Q: What are the starting sequences?

The target, a BolA family protein from Candidatus Bealeia paramacronuclearis: MKKIHSKMPMREKIEKKLKTALDPQSLEVIDESHLHQGHSGSKSSGETHYFVRIGSAVFKNMNRIQQHRKVYEVLERELQSGVHALRIEVIAEA

The binder, a nanobody: QVQLQESGGGLVQAGGSLRLSCAASGSISTDVISTWYRQAPGKQREWVATMLSESKILYASSVEGRFTLSRDNAKNTVYLQMNSLKPEDTAVYYCNLLTVEGDYWGQGTQVTVSS

Co-folded model of the target and the binder:
């Protein structure tokens, strides 16, 4: 196991995992934490609220729920370790 | 049209328990993803737990082992059992239901944990 990833930004972790697992033709991972900032002094603020827009052939025969379920399963560890919100938009394949 | 109503919030002492309910009205499919979020005043909304399916439930590390999601399909209701409550759990709790028909939110229920 590589230990160099302790410094990788969460957005990049999410992006890398989605690329590896779902081989998307279209992927945007946007840190929306600044849109949900309601207080000063949060030491863990930033890197907590993400919007994922993704298109992948993996989704071809999945309904909307199956698509969202798949993304959550790929990012399970990130959700458990610091991501406070994950908003997902699945787009049609290009 | 689907409407969600959270209930079961209230004031409780630290160490106590509450059970939150999220009841859906209207006709919805049973293949859904249920999520609870919470937001304390002046803080960001925080993910609490998601039921991806009846056999796959994810919890935030801050609540794992203390909170339990469950679902009663006959009543179209999702429950969040909250045990060993701490003052840090004080927040408005929101239910979210993702369905094939749409993405629905409740209005929230207040949970206040006194020390």
């Amino acid at each position: 196991m590589k230990k160099i990833h302790s410094k990788m930004p969460m957005r990049e972790k999410i992006e890398k995992k989605l690329k590896t697992a779902l081989d998307p033709q279209s992927l945007e991972v946007i840190d929306e934490s600044h849109l949900h900032q309601g207080h000063s002094g949060s030491k863990s603020s930033g890197e907590t609220h993400y919007f994922v827009r993704i298109g992948s052939a993996v989704f071809k025969n999945m309904n909307r729920i199956q698509q969202h379920r798949k993304v959550y399963e790929v990012l399970e560890r990130e959700l458990q370790s610091g991501v406070h919100a994950l908003r997902i938009e699945v787009i049609a394949e290009a | 049209q689907v409407q969600l109503q959270e209930s079961g919030g209230g004031l409780v002492q630290a160490g106590g328990s509450l059970r939150l309910s999220c009841a859906a009205s209207g006709s919805i499919s049973t293949d859904v993803i249920s999520t609870w979020y919470r937001q304390a005043p002046g803080k960001q909304r925080e993910w609490v737990a998601t039921m991806l399916s009846e056999s796959k439930i994810l919890y935030a590390s801050s609540v794992e082992g203390r909170f339990t999601l469950s679902r009663d399909n006959a009543k179209n209701t999702v429950y969040l059992q909250m045990n060993s409550l701490k003052p840090e759990d004080t927040a408005v709790y929101y239910c979210n239901l993702l369905t094939v028909e749409g993405d629905y939110w409740g209005q929230g229920t207040q949970v206040t944990v006194s020390s």

How do they sit together?

A: All structures and binding effects here are computed predictions, not measurements. The binder's CDR loops lie along the target helix running from Arg64 to Gln80, while its framework residues 44 to 47 meet the target around His49 and His84. Numbering is sequential along each chain, not an antibody scheme. Replaced residues are always the binder's, and their contact partners the target's.

Q: The starting design is the current lead. Its Asp31 touches target Ile65 and forms a salt bridge with Arg69, while Leu52 rests on Arg69 and Tyr72 and hydrogen-bonds to Arg69 through its backbone. Would Asp31 to Tyr with Leu52 to Glu be worth keeping?

A: No, predicted binding declines sharply, and no reliable pose emerges. Removing both a charge partner and a hydrophobic neighbor of Arg69 may be too much.

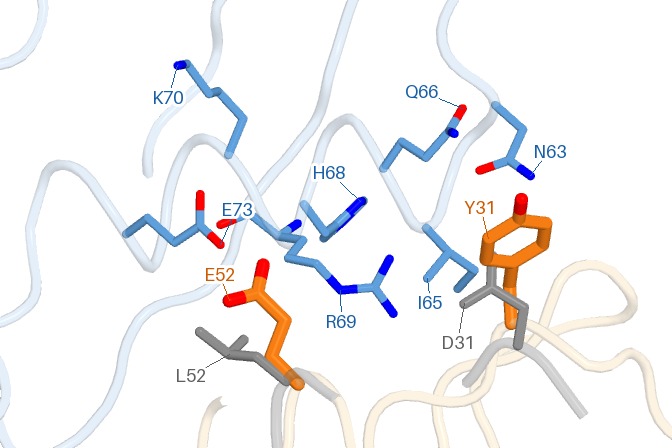
Leu52 to Glu and Asp31 to Tyr laid onto the earlier pose near target Ile65 and Arg69, with old side chains gray, new ones orange and target residues blue. Dashes in these pictures mark polar contacts in a single prediction; the description keeps to bonds found in a majority of the models.

Q: Binder Ile33 lies against Ile65, His68 and Arg69, Tyr59 grazes Gln80, and Thr99's backbone bonds to Arg64. Should I expect Ile33 to Leu, Tyr59 to Phe and Thr99 to His to boost binding?

A: No, expect a decline. Leu33 touches His68 and Tyr72 instead, His99 lacks the backbone bond, and binder Leu98 leaves Ile65. New contacts from binder Gln44 and Val100 apparently cannot compensate.

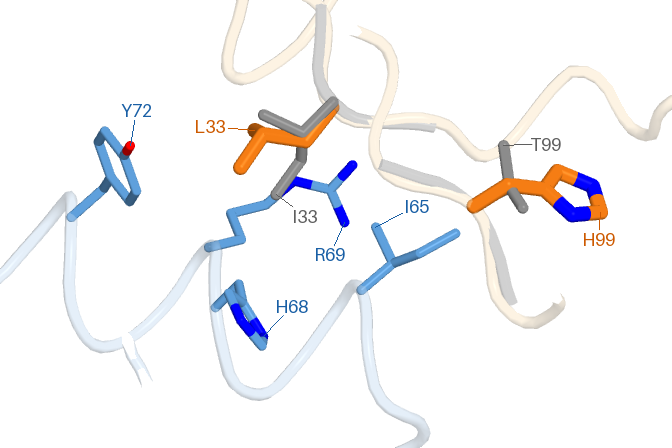
Ile33 to Leu and Thr99 to His near target Ile65, His68, Arg69 and Tyr72.

Q: Besides Ile33 on the helix, the binder has Ser53 brushing Arg69 and Lys56 paired with Glu76. What is the net effect of Ile33 to Val, Ser53 to Arg and Lys56 to Leu?

A: A large predicted loss, with no dependable pose. The step shrinks a packing residue, puts positive charge near Arg69 and removes a salt bridge; any could contribute.

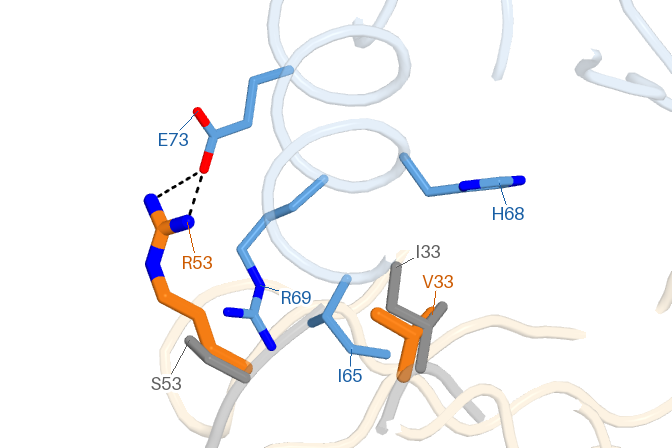
Ile33 to Val and Ser53 to Arg near target Ile65, His68, Arg69 and Glu73.

Q: Should Asp31 to Tyr alone, at the contact with Ile65 and Arg69, go into affinity maturation?

A: No, it is predicted to undermine binding. Tyr31 still touches Ile65, but the salt bridge goes, as does binder Glu46's contact with His84. Arg69 seems to favor a negative partner.

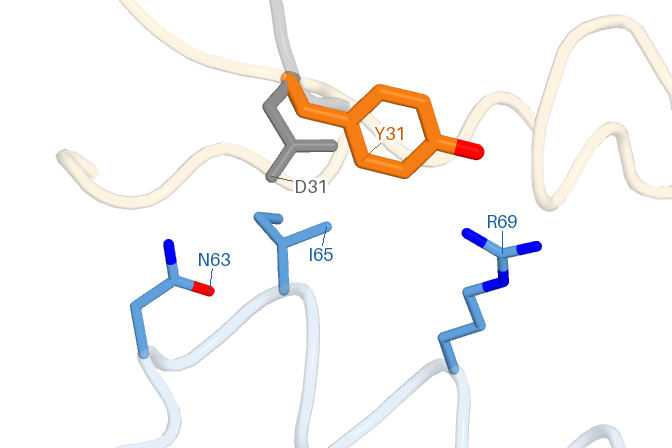
Asp31 to Tyr near target Asn63, Ile65 and Arg69.

Q: Binder Thr50 sits against Tyr72. True or false: Thr50 to Phe would cost some binding.

A: False, it gains predicted binding and joins the current lead. The ring spans Tyr72 and Leu79, probably covering hydrophobic surface that threonine cannot reach. Binder Ile33 also gains Tyr72, and Trp47 adds hydrogen bonds to the backbone of Leu79 and Val83, although Leu52 packs less against Arg69.

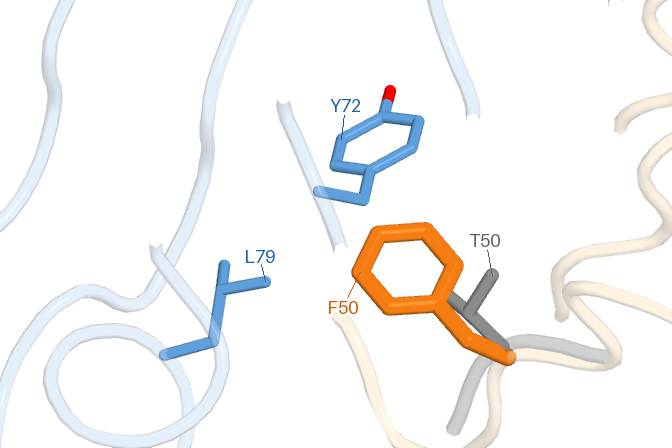
Thr50 to Phe near target Tyr72 and Leu79.

Q: In CDR3, Leu98 contacts Ile65 and His68, and Asp103 hardly reaches Arg64. What would you expect from Leu98 to Ile with Asp103 to Thr?

A: Probably stronger binding, and both enter the current lead. Ile98 lies against His68 and Tyr72, and Thr103 hydrogen-bonds to Arg64. Better packing, the new bond or both could be responsible.

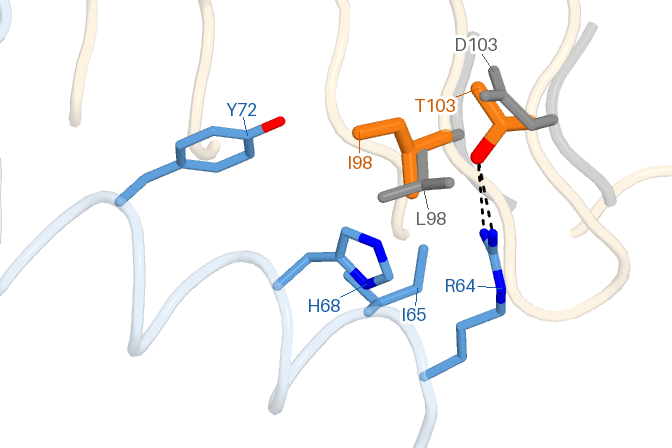
Leu98 to Ile and Asp103 to Thr near target Arg64, Ile65, His68 and Tyr72.

Q: Binder Phe50 leans on Tyr72, and Leu58 on Glu76. If Phe50 to Lys and Leu58 to Thr were adopted, would they be worth keeping?

A: No, modelled binding declines. Lys50 still meets Tyr72, but Thr58 scarcely reaches Glu76. Losing hydrophobic bulk likely outweighs new hydrogen bonds from binder Gln44 and Tyr59.

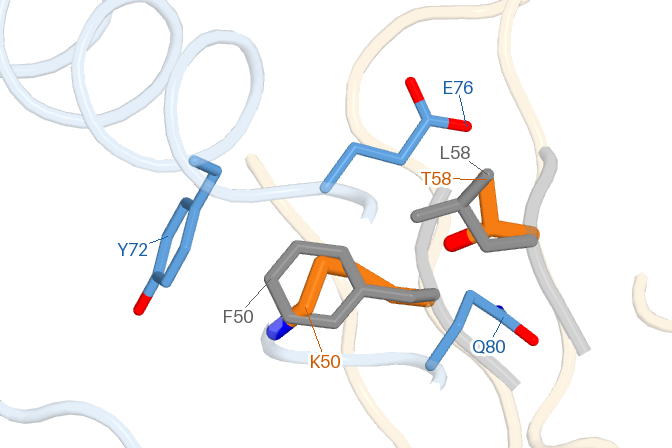
Phe50 to Lys and Leu58 to Thr near target Tyr72, Glu76 and Gln80.

Q: Binder Val32 skims Ile65 and Arg69, Ser34 has no steady contact, and Thr99's backbone bonds to Arg64. Should I expect a boost from Val32 to Tyr, Ser34 to Leu and Thr99 to Ile?

A: Yes, a boost is predicted, and all three join the current lead. The contacts are essentially unchanged and do not explain it.

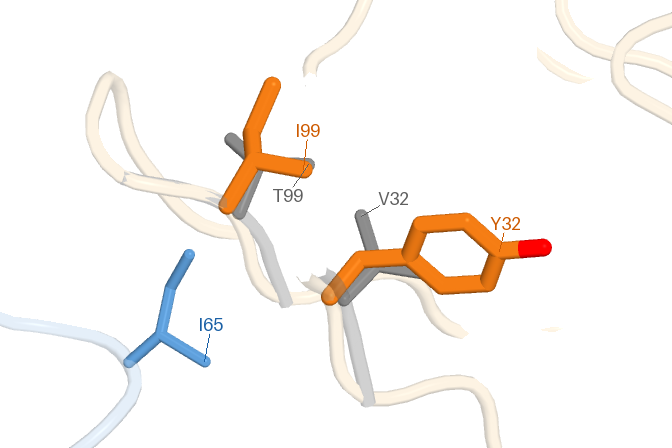
Thr99 to Ile and Val32 to Tyr near target Ile65.

Q: Binder Leu58 rests on Glu76. What is the net effect of Leu58 to Met?

A: No real change is predicted, so Leu58 stays. Methionine makes the same contact, suggesting that either sizable nonpolar side chain serves.

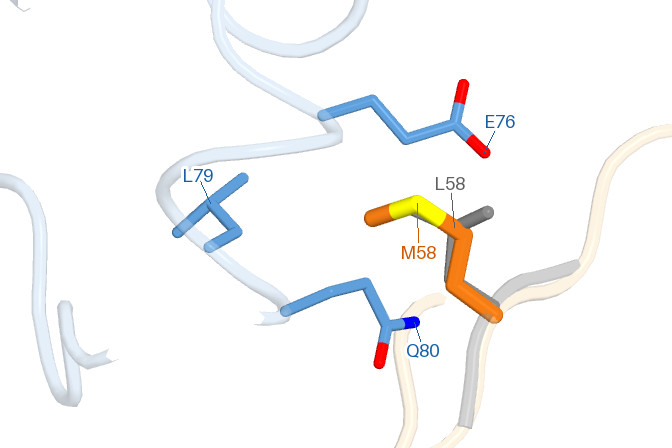
Leu58 to Met near target Glu76, Leu79 and Gln80.

Q: Binder Asp31 touches Ile65 and pairs with Arg69, and Phe50 covers Tyr72 and Leu79. Should Asp31 to Ser with Phe50 to Tyr go into affinity maturation?

A: No, the pair is predicted to weaken binding. Tyr50 keeps both contacts, but Ser31 loses the salt bridge and binder Ile98 leaves Tyr72. The missing charge is a plausible cause, as with Tyr31, though the added hydroxyl at 50 may also matter.

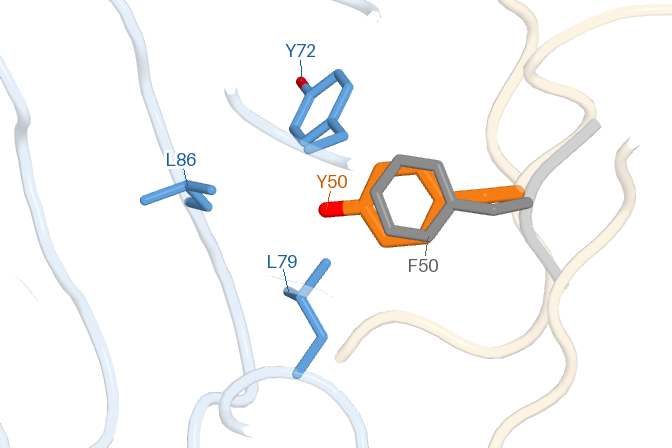
Phe50 to Tyr near target Tyr72, Leu79 and Leu86.

Q: Binder Ile33 now touches Ile65, His68, Arg69 and Tyr72. True or false: Ile33 to Asp would cost some binding.

A: True, the predicted loss is large, and no convincing pose remains. Even with Arg69 nearby, this spot seems to need hydrophobic packing; burying a carboxylate would strip it of water.

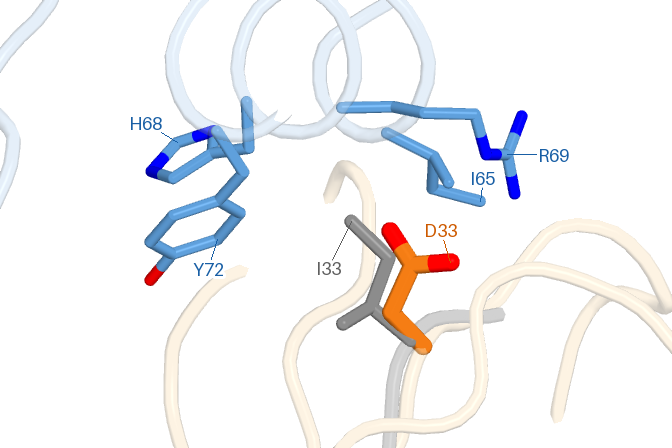
Ile33 to Asp laid onto the earlier pose near target Ile65, His68, Arg69 and Tyr72.

Q: Binder Ile99's backbone and Thr103 both bond to Arg64, and Val100 touches Ile65. What would you expect from Ile99 to Asp, Val100 to Tyr and Thr103 to Tyr?

A: Weaker binding, likely. Tyr100 reaches Asn63 and Ile65 and bonds to Arg64 through its backbone, while Tyr103 bonds to His68 and the backbone of Ile88. Yet binder positions 99, 102 and 103 all lose their Arg64 bonds, an arrangement that may matter more than the additions.

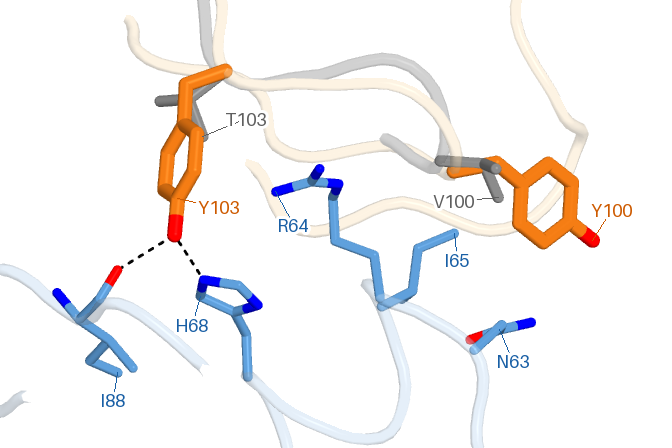
Val100 to Tyr and Thr103 to Tyr near target Asn63, Arg64, Ile65, His68 and Ile88.

Q: Binder Lys56 pairs with Glu76, and Thr103 bonds to Arg64. Would Lys56 to Ser with Thr103 to Glu be worth adopting?

A: No, computed binding declines. Neither new residue holds a steady contact, so two polar links disappear, probably at a cost. CDR3 contacts also change: Ile98 trades Tyr72 for Arg64, and Val100 takes over Gly102's backbone bond to Arg64.

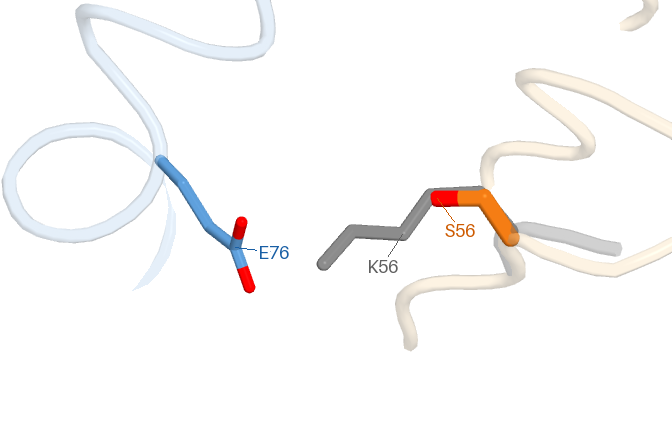
Lys56 to Ser near target Glu76.

Q: Binder Ile98 sits against His68 and Tyr72. Should I expect Ile98 to Thr to boost binding?

A: No, expect a decline. Thr98 keeps only His68, and binder Gly102 loses its bond to Arg64. Threonine branches like isoleucine but seems too short and polar to span both rings.

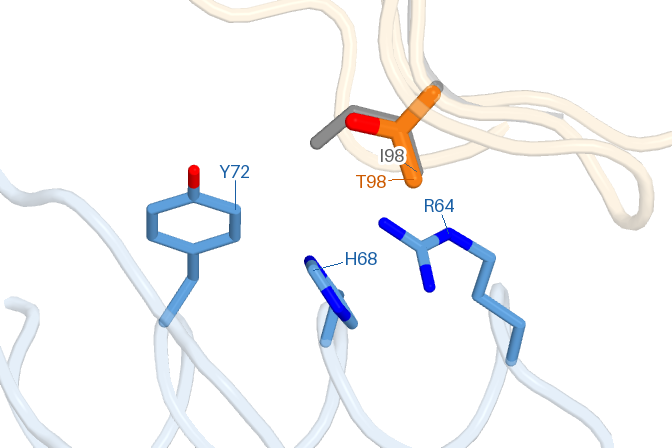
Ile98 to Thr near target Arg64, His68 and Tyr72.

Q: Binder Asp31 pairs with Arg69, Ile98 meets His68 and Tyr72, and Ile99's backbone bonds to Arg64. What is the net effect of Asp31 to His, Ile98 to Tyr and Ile99 to Val?

A: A large predicted loss, without a trustworthy pose. The acid at 31 is gone and tyrosine may crowd position 98, but their effects cannot be separated.

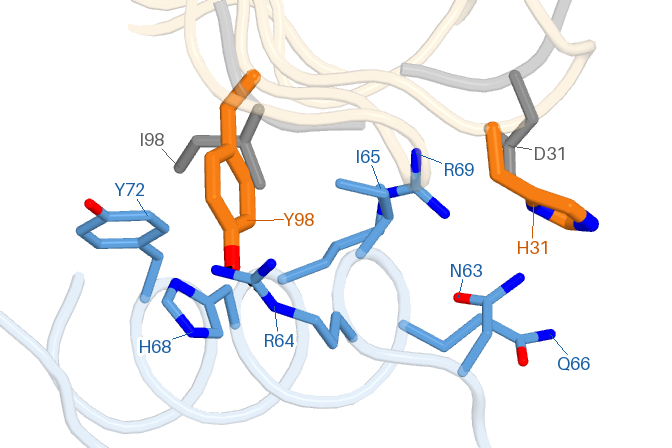
Ile98 to Tyr and Asp31 to His near target Arg64, Ile65, His68, Arg69 and Tyr72.

Q: Binder Leu52 touches Tyr72, and its backbone bonds to Arg69. Should Leu52 to Lys go into affinity maturation?

A: No, it is predicted to undermine binding severely. Lys52 keeps both contacts and adds a salt bridge with Glu76, but the pose shifts: binder Trp47 loses Gln80, Phe50 loses Leu79 and Ile98 loses Tyr72. The new pairing seems to come at the expense of packing elsewhere.

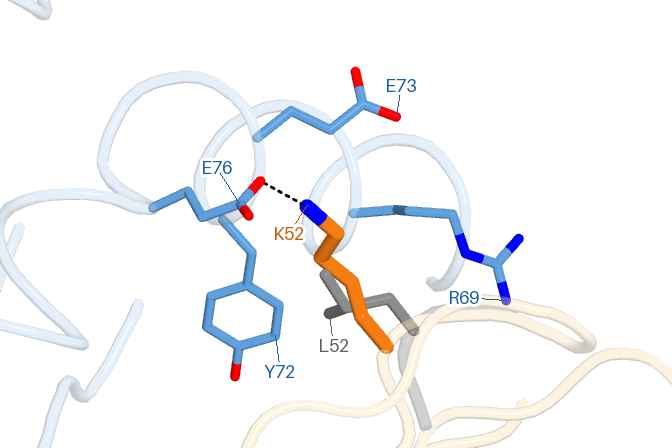
Leu52 to Lys near target Arg69, Tyr72, Glu73 and Glu76.

Q: Binder Ser53 now rests on Arg69, Ile99's backbone bonds to Arg64, and Val100 touches Ile65. True or false: Ser53 to Asp, Ile99 to Glu and Val100 to Leu would cost some binding.

A: False, predicted binding is about the same, and the current lead stays. Glu99 keeps the backbone bond, Leu100 adds Asn63, and Asp53 sits near the like-charged Glu73. Small gains and losses may cancel.

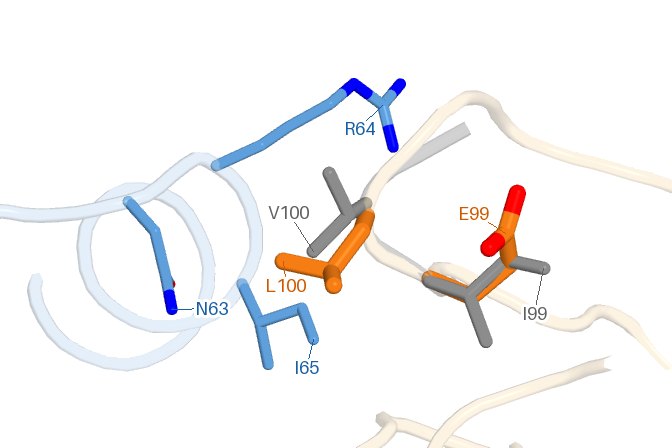
Val100 to Leu and Ile99 to Glu near target Asn63, Arg64 and Ile65.

Q: Which design comes out best overall?

A: The one carrying Val32 to Tyr, Ser34 to Leu, Thr50 to Phe, Leu98 to Ile, Thr99 to Ile and Asp103 to Thr. It is predicted to bind far better than the start, with a confidently modelled interface.

Its sequence: QVQLQESGGGLVQAGGSLRLSCAASGSISTDYILTWYRQAPGKQREWVAFMLSESKILYASSVEGRFTLSRDNAKNTVYLQMNSLKPEDTAVYYCNLIIVEGTYWGQGTQVTVSS

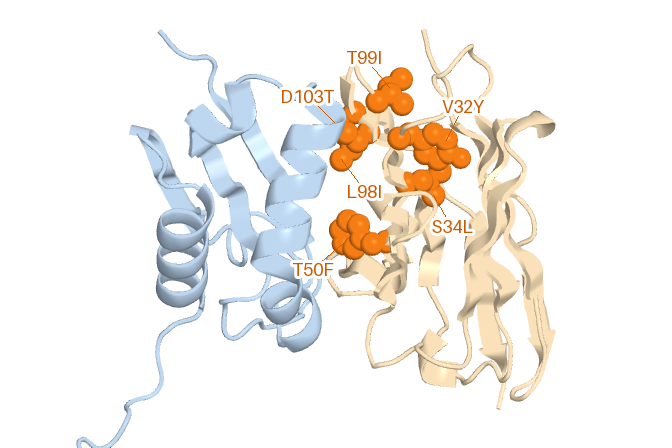
The final complex, with the target pale blue, the binder pale orange and side chains that differ from the start as orange spheres.

Q: What does this target want from a binder?

A: The predictions favor hydrophobic cover along the target helix: binder Ile33 and Ile98 against His68 and Tyr72, Phe50 across Tyr72 and Leu79, Leu52 on Tyr72, and leucine or methionine at 58.

Around that core, they favor Asp31 facing target Arg69 and, on evidence from combined replacements, Lys56 facing Glu76 and bonds to Arg64 from Thr103 and the backbone at 99 and 102. The framework contacts around target His49 and His84 persist, though those binder residues are never varied.

They disfavor charge at binder positions 33 and 52, a small polar residue at 98, and losing the acid at 31. A new salt bridge or hydrogen bond appears to be a poor trade when it disturbs the existing fit.